Q: The target is an LptE family protein from Bacteroidota, possibly a single domain of it: MSTFKMRSLAVLMIATFIALSSCKPRISLSGASIPAEAKTVSVAFFTNNSSLAPPSLSQIFTEKLRDVVSQQTNLALMKQNGDLSFEGSIVDYNVAPVAIQASDKAGSNRLTIVVSVKYFNKFDETKNFDQAFSRFADYPSDASLSSKESELMQEINRQLTEDIFNKAFNNW

The starting design is a 74-residue minibinder: DREMREALALFRKAQEVQTAAVQGKGLEAARELAREVLRELEERPGGKELFVRYYNEEMYEEIREFLRRFIAEQ

Computed backbone of the complex, before any changes:
Amino acid sequence: MSTFKMRSLAVLMIATFIALSSCKPRISLSGASIPAEAKTVSVAFFTNNSSLAPPSLSQIFTEKLRDVVSQQTNLALMKQNGDLSFEGSIVDYNVAPVAIQASDKAGSNRLTIVVSVKYFNKFDETKNFDQAFSRFADYPSDASLSSKESELMQEINRQLTEDIFNKAFNNW
Amino acid sequence: DREMREALALFRKAQEVQTAAVQGKGLEAARELAREVLRELEERPGGKELFVRYYNEEMYEEIREFLRRFIAEQ
């Protein structure tokens, strides 16, 4: 058991977390819960069911998910019918102003992306899911969406694909 | 999916209130909408769980706090 010095270290750790509060790294052991029997994975093209999403979002998101799975696992990426499979769609893409918070900081806009994901695990049906995932990124209200859109989509897609990966492969 | 459409609808209504607040237009209608959304999130059994299922707890709390402040501050 730690001494009172551990309380001082705990306070320092908490203070550091507060300083970084808007950015929690989601670092997990890659593929720790992938069944040993699984050799292949497929990621179907995610269709666009949103009225406002740029036409490229479906391809960008789909390729990002494929990249994450390919880079973080030893699974072979298949066109279809993998032992593990992802499919779904972009279901919402919207921009709205963020209301003034407790601070007097006025005028941020928020881009929110929602994807619906069906995941199938041939070897463990308890890992299957059919659910939505949502993430957002804020930008200054005096900037146009068109000037920020690519950067925002990349950040949001990074978060979404990380969440999906962790749900499928590291959700213990 | 009925629950997903309900969750999306609540989110979009909250965004409509935020838009009205920023623009300073239609504030009375926005207050009525804010009360409606807040009832669905806080008073309807399972309302919070429905929203969090498709979004997250952080977004739920942000929206809830905004709506309460908007209604109170006029």
């Amino acid at each position: 058991m730690s001494t009172f010095k551990m309380r001082s270290l705990a306070v320092l750790m908490i203070a550091t977390f507060i300083a970084l509060s808007s950015c929690k790294p989601r670092i997990s052991l890659s593929g720790a819960s992938i069944p040993a029997e699984a050799k292949t994975v497929s990621v179907a093209f995610f269709t666009n069911n949103s009225s406002l999403a740029p036409p490229s979002l479906s391809q960008i998101f789909t390729e990002k998910l494929r990249d994450v799975v390919s880079q973080q696992t030893n699974l072979a990426l298949m066109k279809q019918n993998g032992d593990l499979s992802f499919e779904g769609s972009i279901v919402d893409y919207n921009v709205a102003p963020v209301a003034i918070q407790a601070s007097d900081k006025a005028g941020s806009n928020r881009l929110t992306i929602v994807v619906s994901v069906k995941y199938f695990n041939k070897f463990d049906e308890t890992k299957n899911f059919d659910q939505a995932f949502s993430r957002f990124a804020d930008y200054p209200s005096d900037a146009s969406l068109s000037s920020k859109e690519s950067e925002l989509m990349q950040e949001i897609n990074r978060q979404l694909t990380e969440d999906i990966f962790n749900k499928a492969f590291n959700n213990w | 999916d009925r629950e997903m459409r309900e969750a999306l609808a609540l989110f979009r209504k909250a965004q409509e209130v935020q838009t009205a607040a920023v623009q300073g237009k239609g504030l009375e209608a926005a207050r009525e909408l804010a009360r409606e959304v807040l009832r669905e999130l806080e008073e309807r059994p399972g309302g919070k769980e429905l929203f969090v299922r498709y979004y997250n707890e952080e977004m739920y709390e942000e929206i809830r706090e905004f709506l309460r402040r908007f209604i109170a501050e006029q």

Where do they meet?

A: The site lies mostly on target strands, at V91, D92, N94, A96, P97, R110, T112, V114, A132, S134 and F136, and extends to the loop residues V98, A99 and I100. The binder covers it with helices 1, 3 and 4. All structures and binding effects here are predictions, not experimental measurements.

Q: Each variant is made from the incumbent, the best design so far, and compared with it. What does R53K do?

A: R53, in binder helix 3, only grazes target A132. Predicted binding is essentially unchanged, and the starting design remains the incumbent. Lysine makes the same marginal contact and keeps the charge, which probably explains the tolerance.

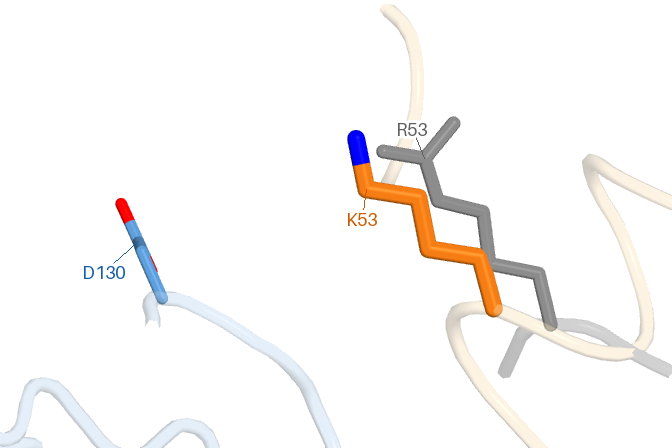
R53K is shown with the old side chain in gray, the new one in orange and target D130 in blue. Throughout, dashed lines are the polar contacts of just the one model drawn; the text follows the consensus of the predictions, so the two can differ.

Q: What about Q15N, in helix 1?

A: Binder Q15 hydrogen-bonds to target N94 and rests against A96. Computed binding goes up sharply, and this variant becomes the incumbent. Asparagine keeps both contacts, while binder Q18 gains a hydrogen bond to the backbone of target A99. An amide one carbon shorter may let the helix settle better against the target.

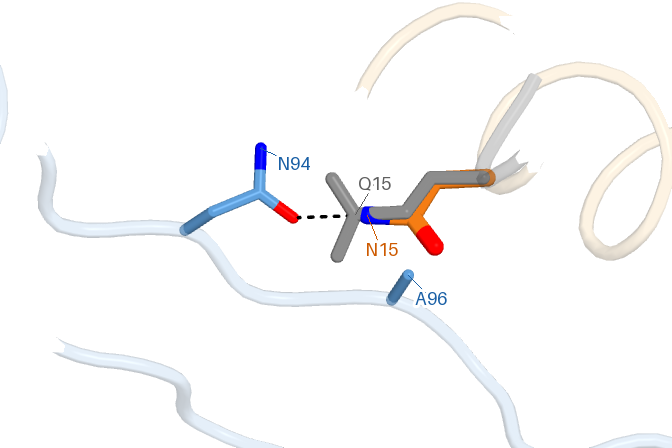
Q15N is shown with target N94 and A96.

Q: How does V22H fare?

A: V22, farther along helix 1, sits against target P97 and A106 in the incumbent. The mutation is predicted to be very harmful, so valine stays. Histidine touches P97 but not A106, and binder Q18 loses its bond to target A99, although binder Y55 gains a backbone hydrogen bond to target S134. A larger, polar ring probably fits this small nonpolar patch poorly.

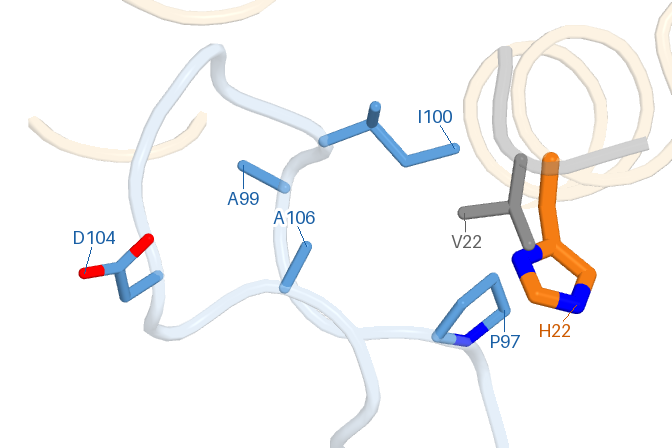
V22H appears among target P97, A99, I100, D104 and A106.

Q: And F11E?

A: F11, in helix 1, lies against target N94 and T112. Predicted binding is greatly reduced, and the mutation is dropped. The variant cannot be placed reliably on the target, so there are no new contacts to interpret. Trading an aromatic ring for a charge near target D92 is plausibly costly.

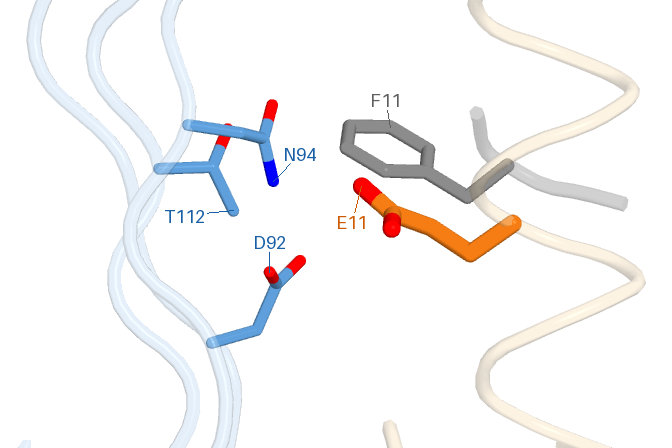
F11E is drawn with target D92, N94 and T112.

Q: What happens with N56G?

A: N56, in the loop between binder helices 3 and 4, just brushes target S134. Predicted binding is greatly improved, so the incumbent now carries Q15N and N56G. Glycine itself still makes little contact, but its neighbors gain some. Binder Y55 meets target T112 and forms a backbone hydrogen bond to S134, and binder E58 settles against target F136. Glycine can adopt backbone angles that strain other residues, which may help the loop seat both helices.

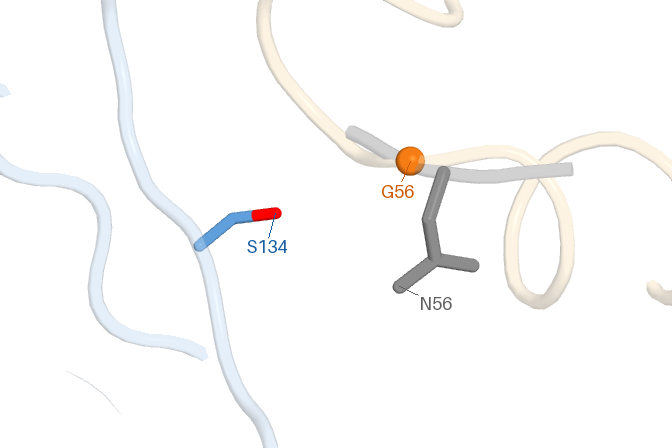
N56G is shown beside target S134.

Q: What is the effect of F11T?

A: The binder's F11 ring still covers target N94 and T112. With threonine, computed binding goes down steeply, and the incumbent stands. T11 scarcely reaches N94, and binder Q18 loses its bond to target A99. Binder M59 picks up a contact with T112, but that apparently cannot replace the ring's broad surface.

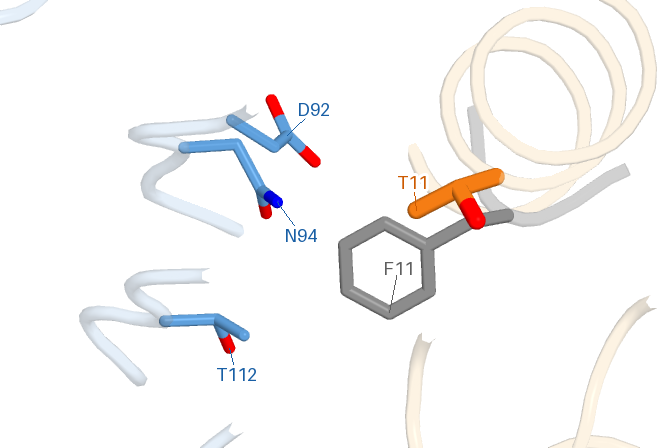
F11T appears with target D92, N94 and T112.

Q: E58R reverses a charge. What does that do?

A: E58, in helix 4, leans on target F136. The mutation is predicted to be harmless but no help, so it is not kept. Arginine maintains that contact while bringing its positive charge near target R110. Both side chains have an aliphatic stem, which may matter more here than the sign of the charge.

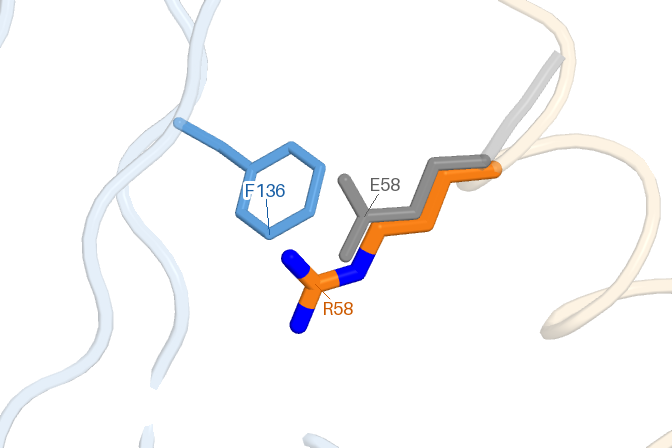
E58R is drawn beside target F136.

Q: And M59E, at the next position?

A: Binder M59 lies against target R110 and F136. Predicted binding is reduced, and methionine stays. Glutamate forms a salt bridge with R110 but gives up F136. Binder R12 gains contact with target N94, yet the backbone hydrogen bonds linking binder Q18 to target A99, and binder Y54 and Y55 to target S134, disappear. The new ion pair seems not to repay the lost packing and bonds.

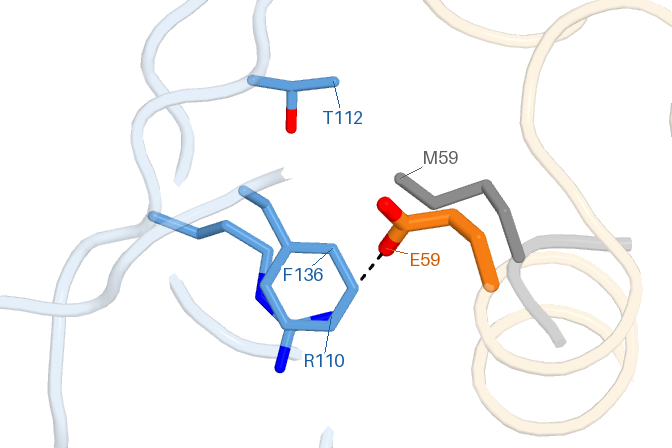
M59E is shown with target R110, T112 and F136.

Q: How does E62Q compare?

A: E62, in helix 4, forms a salt bridge with target R110. Computed binding stays about level, and the incumbent keeps glutamate. Glutamine hydrogen-bonds to the same arginine, and binder M59 adds a contact with target T112. A neutral polar partner appears sufficient for R110.

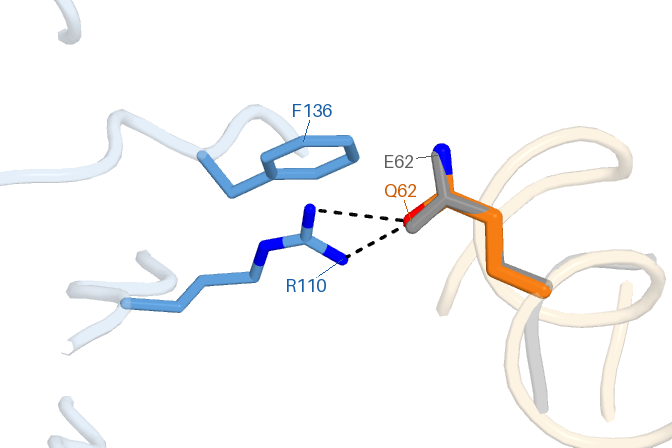
E62Q appears with target R110 and F136.

Q: What does M59D do?

A: It replaces the helix 4 methionine that rests on target R110 and F136. Computed binding goes down a long way, so the variant is set aside. No dependable arrangement of the complex emerges. Since glutamate also does poorly here, the position probably needs a long nonpolar side chain more than a countercharge to R110.

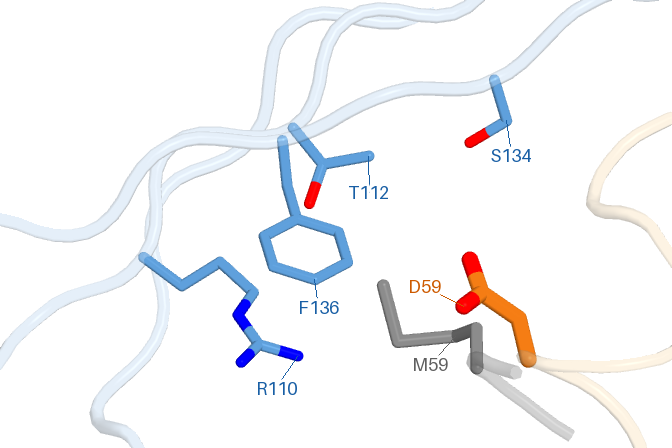
M59D is drawn among target R110, T112, S134 and F136.

Q: What about Q18V?

A: Q18, in helix 1, hydrogen-bonds to the backbone of target A99. The mutation is predicted to be harmful and is not carried forward. Valine makes nonpolar contact with target P97 and A99, but its side chain cannot hydrogen-bond. The polar link to the loop is likely worth more than that packing.

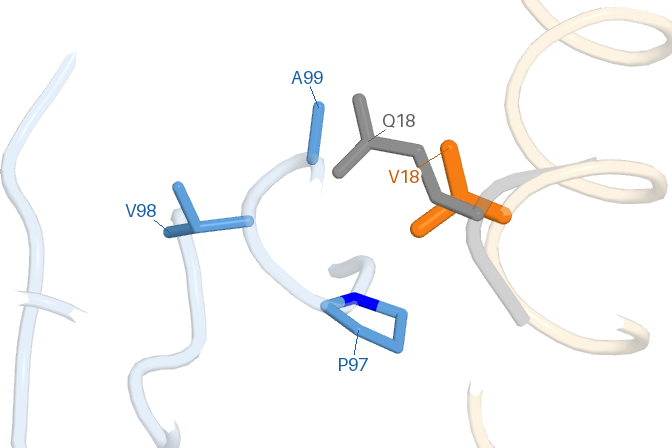
Q18V is shown with target P97, V98 and A99.

Q: How does E58F turn out?

A: The incumbent's E58 touches target F136 from helix 4. Predicted binding is strongly reduced, and glutamate is retained. Two aromatic rings might be expected to pair, but the modelled complex is too uncertain for contacts to explain the result. Given that arginine is tolerated, a rigid hydrophobic ring is a likelier problem than the loss of negative charge.

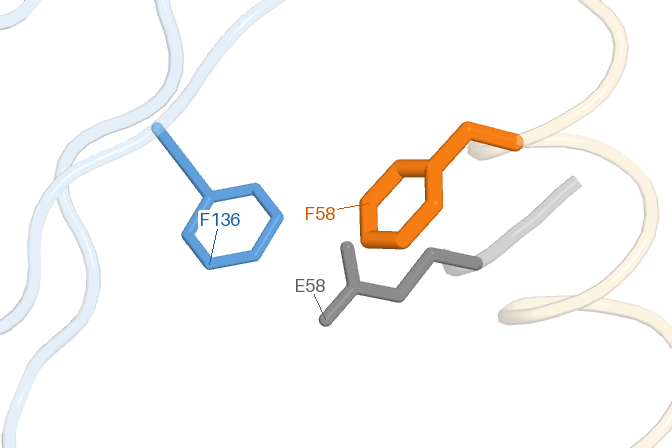
E58F appears beside target F136.

Q: And F11D?

A: This removes the helix 1 ring from target N94 and T112. It is predicted to be very harmful, leaving the incumbent in place. Aspartate sits near the similarly charged target D92, the binder shifts, and binder R12 comes against N94. Repulsion may contribute, but neutral threonine also does badly, so losing the ring is the likely common cause.

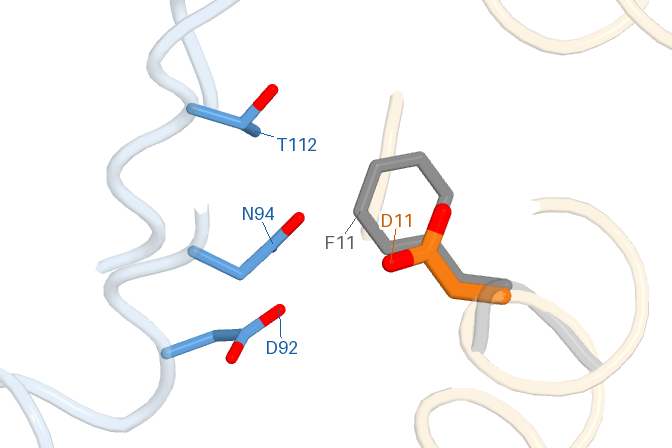
F11D is shown with target D92, N94 and T112.

Q: What happens with F66Q?

A: F66, in helix 4, rests on target A99. Computed binding goes down, and phenylalanine stays. Glutamine only skims target V98, and binder Q18 loses its bond to A99. The ring may help hold the target loop where Q18 can reach it.

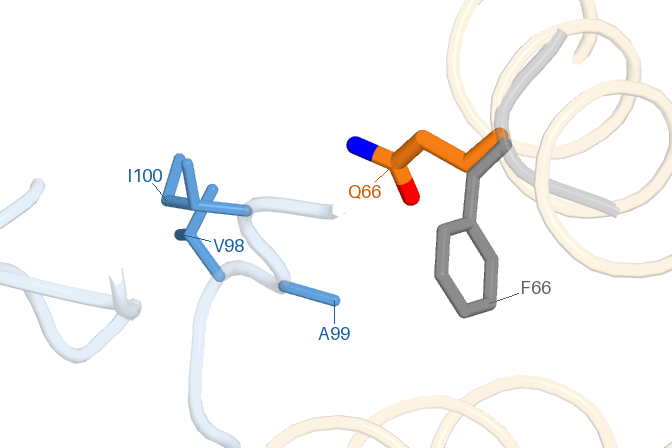
F66Q is drawn with target V98, A99 and I100.

Q: What is the effect of Y55Q?

A: Y55, in helix 3, hydrogen-bonds to target D92, lies across T112 and V114, and makes a backbone hydrogen bond to S134. Predicted binding is greatly reduced, so tyrosine is kept. The variant has no trustworthy placement on the target. Glutamine presumably cannot supply both the ring's packing and the hydroxyl's reach.

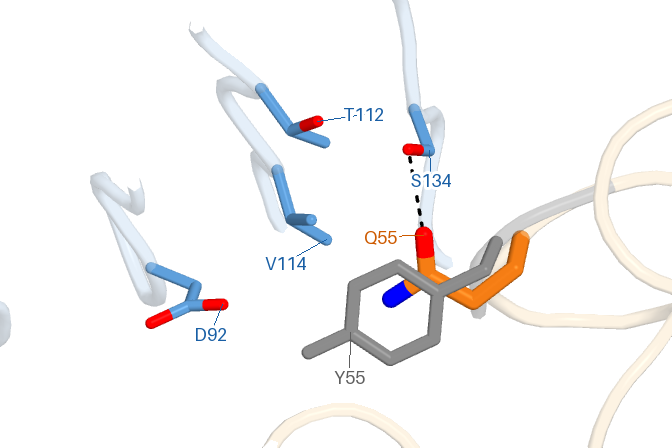
Y55Q appears with target D92, T112, V114 and S134.

Q: Which design ranks best overall?

A: The variant carrying Q15N and N56G does, with a confidently modelled interface and predicted binding greatly improved over the start. Its sequence is: DREMREALALFRKANEVQTAAVQGKGLEAARELAREVLRELEERPGGKELFVRYYGEEMYEEIREFLRRFIAEQ

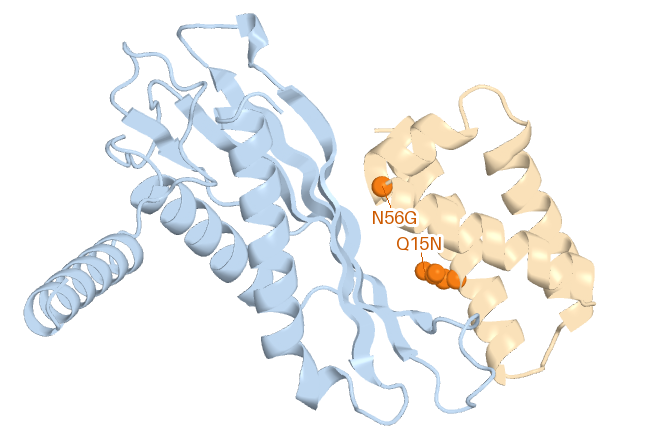
The whole final complex shows the target in pale blue and the binder in pale orange, with orange spheres marking Q15N and N56G.

Q: What does this target want from a binder?

A: The predictions favor aromatic rings at binder F11 and Y55 over the strands around target T112, and a flexible nonpolar M59 against target R110 and F136. Near target P97 and A99, they favor a compact V22, a hydrophobic F66 and a hydrogen-bonding Q18. They also prefer the shorter amide at binder position 15, facing target N94, and glycine at 56, beside the backbone bonds from Y54 and Y55 to target S134.

There is latitude in the binder for lysine at 53, arginine at 58 or glutamine at 62. The predictions argue against acids at 11 or 59, smaller polar replacements for the rings at 11, 55 and 66, histidine at 22, valine at 18 and phenylalanine at 58.